# An antibody Fv against a Deinococcus diphosphokinase

The starting design is an antibody Fv that sits across a helix and neighbouring loops of Deinococcus 2-amino-4-hydroxy-6-hydroxymethyldihydropteridine diphosphokinase. CDR-H2 lies on the helix, CDR-H3 reaches past it to a strand and loop, and the light chain touches one edge.

Target: MSLALIALGGNLGDVVSSFQFALDWLDELGTIQGKSSLYRTIPVGVVDAQEDYLNAVVSLETTLVPEELLEELLNIEHARGRERFIKNGARTLDLDLLAYDDLVLNTERLTLPHPRMWERAFVLKPLGDILPDWVHPLKGQKVWEAVSGLDLEGVELEAEVW

Starting design: VH: QVQLVESGGGVVQPGRSLRLSCAASGFDFSLYGMHWVRQAPGKGLEWVAVIGLSGRHKYYTDSVKGRFTISRDNSKNTLYLQMNTLRAEDTAVYYCARYMIRFGEGKSEYLDVWGKGTTVTVSS VL: DIQMTQSPSSLSASVGDRVTITCRASQSIDYFLNWYQQKPGKAPKLLIYAADNLESGVPSRFSGSGSGTDFTLTISSLQPEDFATYYCQQSFGPPATFGGGTKVEIK

Binder residues are marked HC (heavy chain) or LC (light chain), and unmarked residues belong to the target. Numbering runs sequentially along each chain. All structures and outcomes come from computed predictions, not measurements.

## The acidic helix and the CDR-H3 site

Round 1. HC L53 lies against E67, E68 and E71, HC G106 has no steady partner, and LC P94 meets H78 and R82. What do HC L53M, HC G106H and LC P94T do?

Prediction: The modelled interface improves, and all three edits are kept. HC M53 retains the same partners, HC H106 finds none, and LC T94 hydrogen-bonds to H78 and R82. Threonine's hydroxyl may help, though its effect is not isolated.

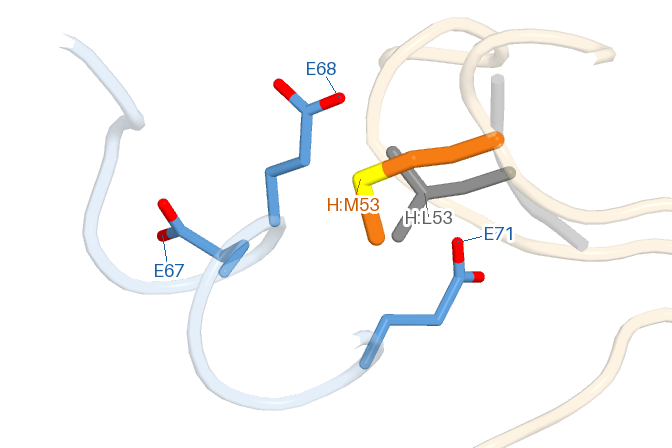
HC L53M beside E67, E68 and E71, with the old side chain gray, the new one orange and target residues blue. Dashes in these pictures mark polar contacts in a single prediction; only those that persist from model to model count as bonds in the text.

Round 2. HC Y32 rests on R109, HC I101 touches E71 and L74, and HC K107 pairs with E77 and D94. How do HC Y32W, I101K and K107L fare?

Prediction: They come out far behind the best design so far. The model cannot place this variant reliably, so contacts offer no explanation.

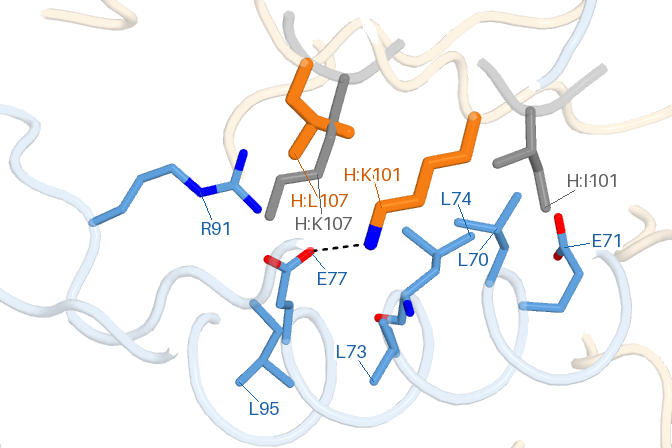
HC I101K and K107L near L70, E71, L74 and E77.

Round 3. HC M53 covers E67, E68 and E71, while HC R102 and HC E105 form salt bridges with E108 and R116, respectively. What follows from HC M53T, R102E and E105W?

Prediction: The modelled interaction gets much weaker, with no dependable pose. Disrupting both charge pairs is one possible cause.

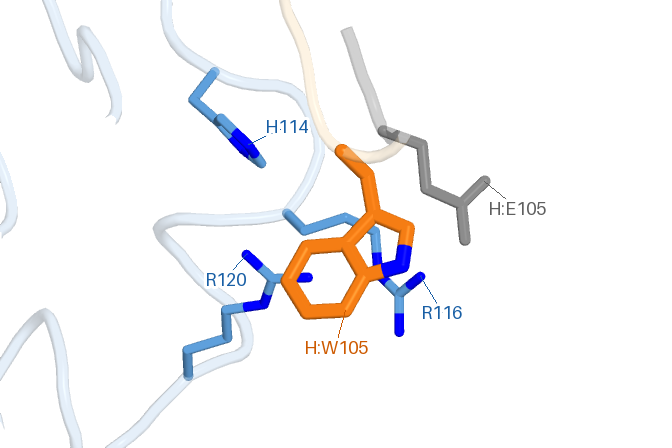
HC E105W, laid onto the earlier design's pose, near H114, R116 and R120.

Round 4. HC H57 contacts E72 and N75, HC R102 pairs with E108, and HC F103 leans on L70 and L74. What about HC H57R, R102I and F103Q?

Prediction: This set is predicted to strengthen binding and is carried forward. HC R57 meets W25 and forms salt bridges with E28 and E72, while HC I102 rests on R109. HC Q103 fits among L70, L97 and L110 and hydrogen-bonds to the L97 backbone. Its amide plausibly satisfies a polar group that phenylalanine cannot.

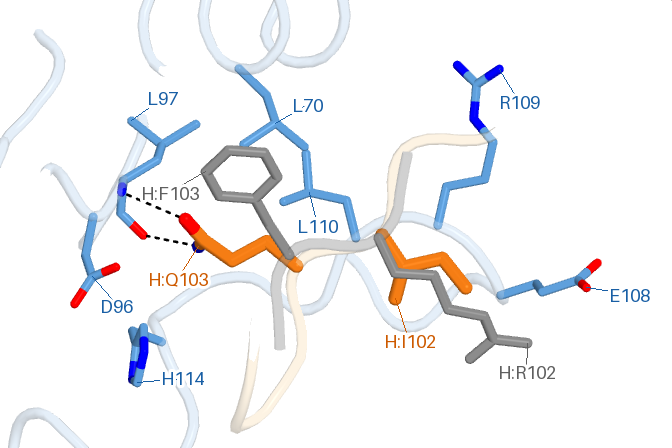
HC F103Q and R102I among L70, L97, E108, R109 and L110.

Round 5. HC G33 grazes E71, HC M53 contacts E67, E68 and E71, and LC G93 skims H78. What happens with HC G33N, HC M53F and LC G93Q?

Prediction: The modelled interface deteriorates sharply. HC N33 hydrogen-bonds to E71 and N75, but HC F53 loses E67 and its backbone bond to E71, and HC S54 loses its bond to E68. Added bulk may displace CDR-H2.

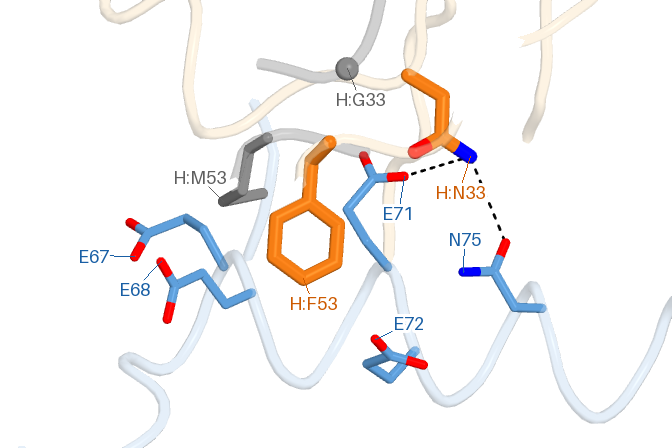
HC M53F and G33N along E67, E68, E71 and N75.

Round 6. HC Q103 bonds to the backbones of L97, R109 and T111, HC G104 brushes T111, H114 and P115, and HC Y110 grazes E108. What do HC Q103I, G104L and Y110H bring?

Prediction: They fall far behind. HC L104 settles on T111 and HC H110 has no steady partner. HC I103 loses the L97 and T111 bonds, which may loosen the loop.

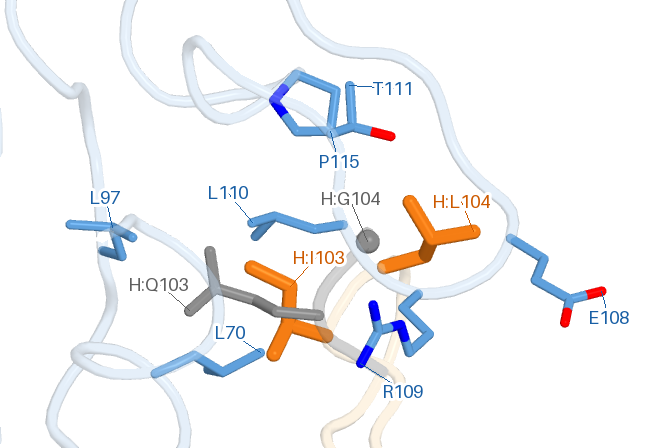
HC Q103I and G104L near L97, R109, L110 and T111.

## The flanking loops

Round 7. HC Y32 touches R109, HC G33 sits near E71, and HC R57 engages W25, E28 and E72. How do HC Y32H, G33S and R57S compare?

Prediction: The modelled interaction gets weaker. HC H32 hydrogen-bonds to R109, HC S33 adds little, and HC S57 trades salt bridges for hydrogen bonds to E72 and N75. Losing the glycine or the arginine could contribute.

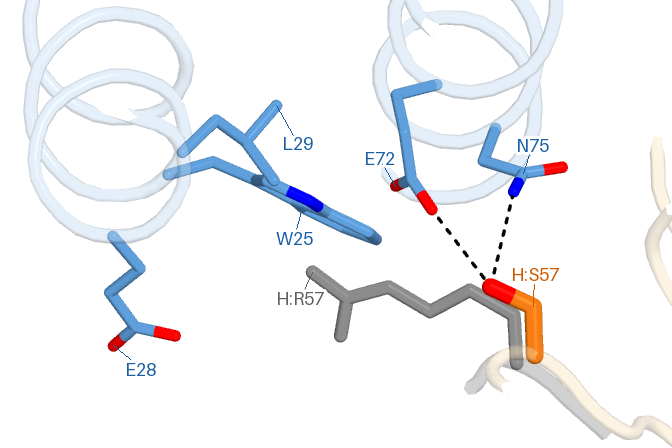
HC R57S beside W25, E28, E72 and N75.

Round 8. LC F92 lies on I86, and LC P95 makes no lasting contact. What comes of LC F92K and P95Q?

Prediction: The variant comes out level and is not kept. LC K92 only brushes H78 and LC Q95 stays unengaged, suggesting that the I86 contact matters little.

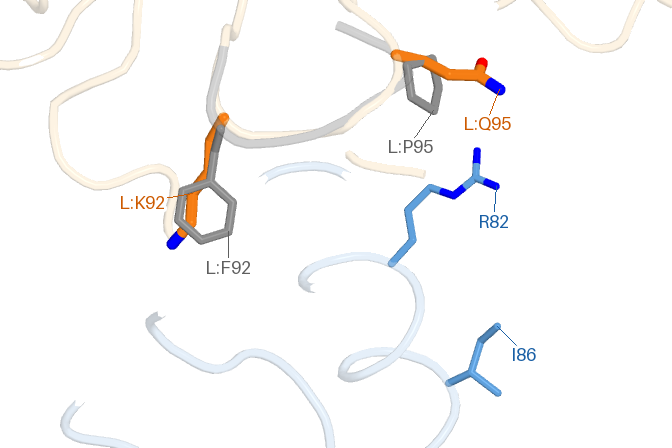
LC F92K and P95Q with R82 and I86.

Round 9. HC G33 grazes E71, HC Q103 reaches L97, and LC S28 skims I86, N88 and G89. Where do HC G33A, HC Q103T and LC S28G lead?

Prediction: They are predicted to weaken binding. HC A33 and LC G28 hardly touch the target. HC T103 keeps L70 and L110 and bonds to the R109 backbone, but seems too short to reach L97.

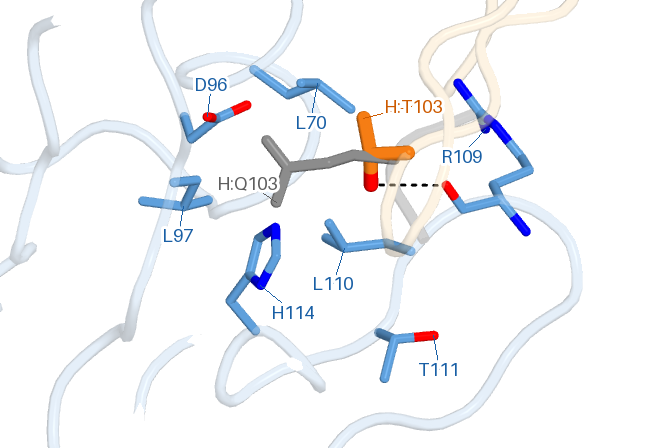
HC Q103T among L70, L97, R109 and L110.

Round 10. HC G33 borders E71, HC S54 hydrogen-bonds to E68, and LC G93 brushes H78. What is the effect of HC G33D, HC S54T and LC G93S?

Prediction: The modelled interface deteriorates greatly. HC T54 touches E68 without the hydrogen bond, and LC S93 remains peripheral. HC D33 presses a negative charge against E71, probably causing repulsion.

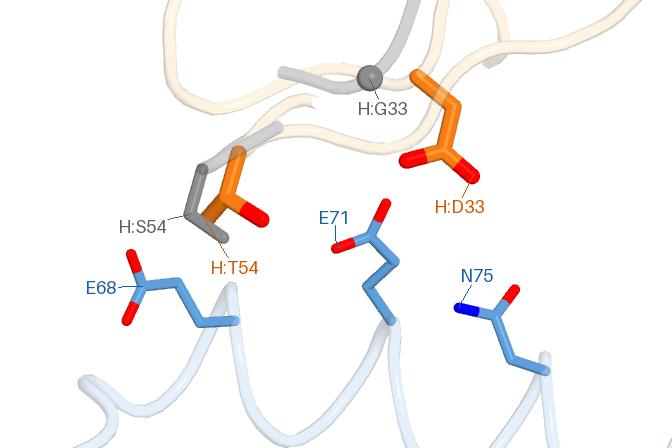
HC G33D and S54T facing E68, E71 and N75.

Round 11. HC Y32 rests on R109 and LC F92 on I86. What changes with HC Y32H and LC F92D?

Prediction: Modelled binding stays about the same, and neither edit is kept. HC H32 adds a hydrogen bond to R109, while LC D92 leaves I86. This suggests that the histidine is not the main liability in round 7.

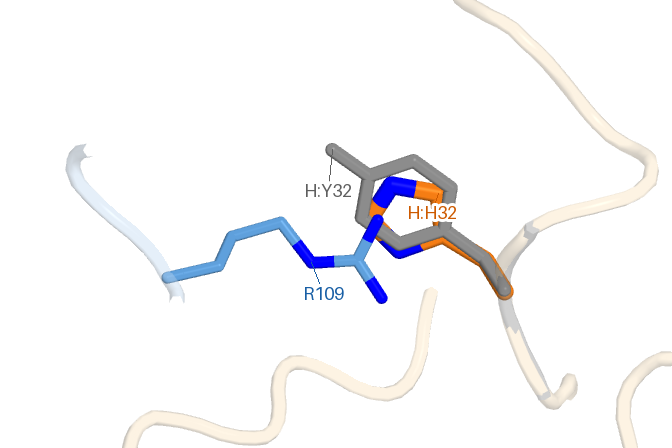
HC Y32H beside R109.

## Around L70 and L74

Round 12. HC L31 bonds through its backbone to R109, HC I101 covers L70, E71 and L74, and HC Q103 bonds to L97. How do HC L31F, I101T and Q103V perform?

Prediction: They come out far behind. HC F31 gains E67, but HC T101 gives up L70 and E71 while bonding to R109, and HC V103 loses L97. The shorter side chains may leave this site underfilled.

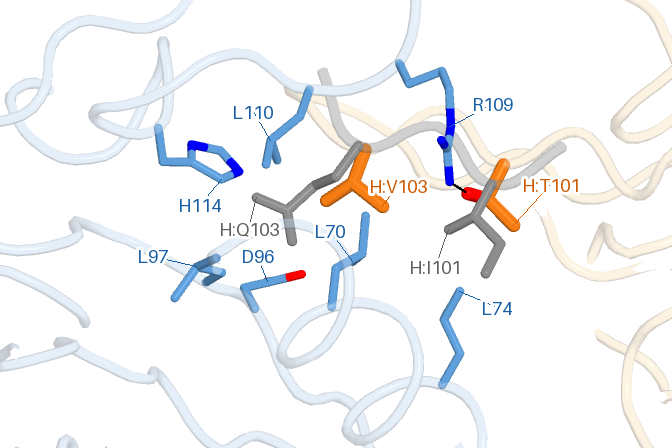
HC Q103V and I101T near L70, L74, L97 and R109.

Round 13. HC R57 pairs with E28 and E72, HC E105 pairs with R116, and LC T94 contacts R82. What do HC R57N, HC E105D and LC T94P yield?

Prediction: The modelled interaction holds steady, and the edits are set aside. HC N57 hydrogen-bonds to E72, HC D105 still touches R116, and LC P94 lies on H78. The lost salt bridges appear dispensable here.

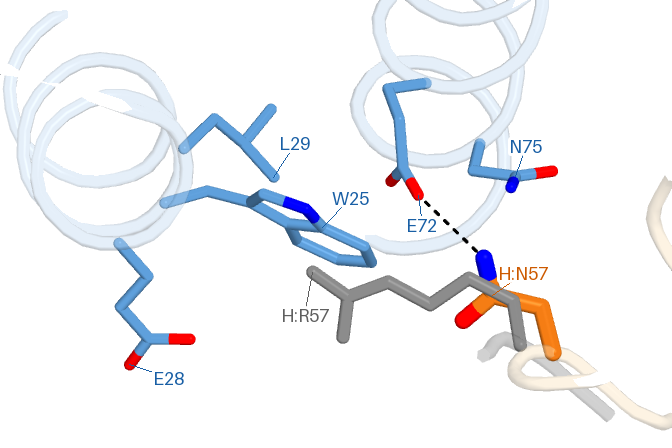
HC R57N near W25, E28 and E72.

Round 14. HC R57 meets W25, E28 and E72, and HC I101 meets L70, E71 and L74. What results from HC R57W and I101R?

Prediction: Predicted binding is little changed, so the best design so far stands. HC W57 lies against N75. HC R101 keeps L74 and hydrogen-bonds to N75, its long stem perhaps standing in for isoleucine.

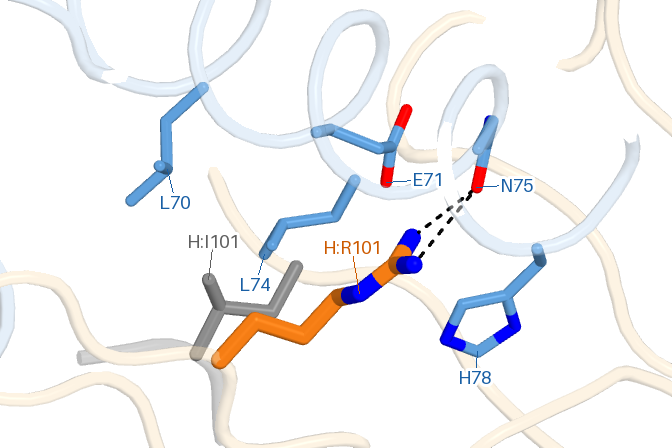
HC I101R along L70, E71, L74 and N75.

Round 15. HC M53 and HC I101 contact the helix around E71, and HC E105 pairs with R116. What happens with HC M53H, I101K and E105Y?

Prediction: They are predicted to weaken binding severely, and no trustworthy pose emerges. Lysine at HC 101 recalls round 2 and an aromatic at HC 105 recalls round 3, but the cause is unresolved.

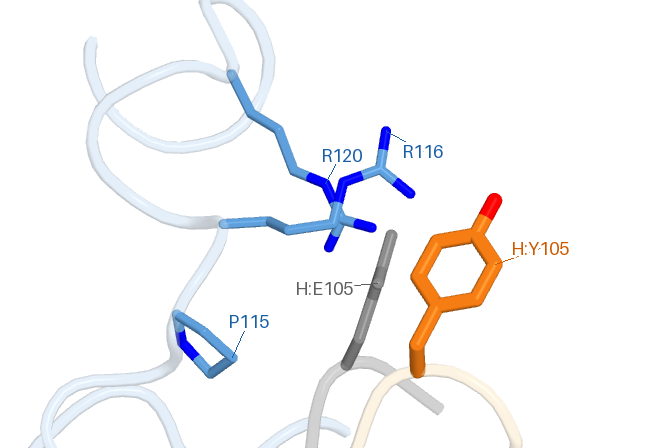
HC E105Y, laid onto the earlier design's pose, near P115, R116 and R120.

Round 16. HC Y32 touches R109, while HC K107 pairs with E77, D94 and D96 and bonds to the L95 backbone. How do HC Y32E and K107F fare?

Prediction: The modelled interaction gets far weaker. HC E32 forms a salt bridge with R109, and HC F107 lies against L70, L73, L74 and E77. The ring may fit poorly, or the new acid may be unwelcome; the contacts do not settle it.

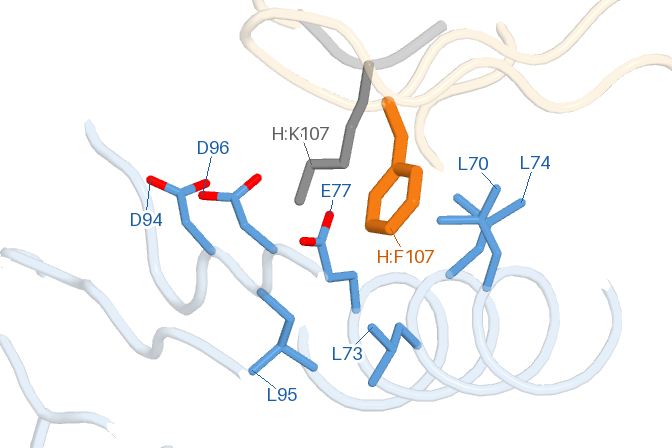
HC K107F among L70, L73, L74, E77 and D94.

Round 17. HC K107 pairs with E77, D94 and D96, and HC E109 hydrogen-bonds to H78. What do HC K107I and E109D do?

Prediction: The modelled interface improves, and both edits are kept. HC I107 exchanges its salt bridges for contact with L70, L73 and L74. HC D109 and HC Y99 also touch L74, and HC E105 gains a salt bridge with R120. A compact aliphatic side chain probably suits these leucines and avoids the cost of burying a charge, though neither edit is tested alone.

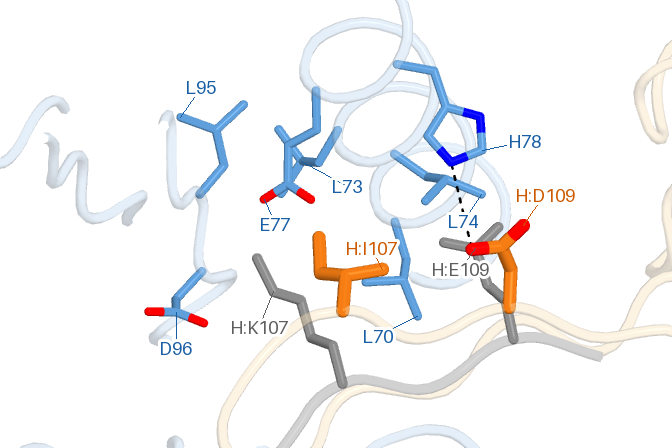
HC K107I and E109D near L70, L73, L74 and H78.

## The whole interface

The round 17 design is the best overall, far ahead of the start in the prediction. It carries HC L53M, H57R, R102I, F103Q, G106H, K107I and E109D, plus LC P94T.

Final design: VH: QVQLVESGGGVVQPGRSLRLSCAASGFDFSLYGMHWVRQAPGKGLEWVAVIGMSGRRKYYTDSVKGRFTISRDNSKNTLYLQMNTLRAEDTAVYYCARYMIIQGEHISDYLDVWGKGTTVTVSS VL: DIQMTQSPSSLSASVGDRVTITCRASQSIDYFLNWYQQKPGKAPKLLIYAADNLESGVPSRFSGSGSGTDFTLTISSLQPEDFATYYCQQSFGTPATFGGGTKVEIK

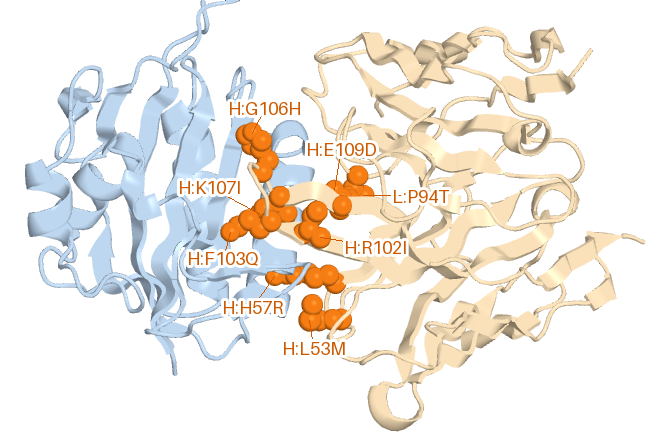
The final complex, with the target pale blue, the binder pale orange and side chains that differ from the start as orange spheres.

Because edits come in groups, preferences at single positions are inferences. The predictions favor covering L70, L73 and L74 with isoleucines at HC 101 and HC 107, alongside aspartate at HC 109, and reaching the L97 backbone with glutamine at HC 103. On the acidic helix they favor flexible methionine at HC 53, serine at HC 54 and glycine at HC 33. An acid at HC 105 suits R116 and R120, while HC 57 and LC 92 tolerate varied chemistry.

The predictions disfavor sets that put a side chain on HC 33, a ring at HC 53, HC 105 or HC 107, lysine at HC 101, or a short, branched residue at HC 103.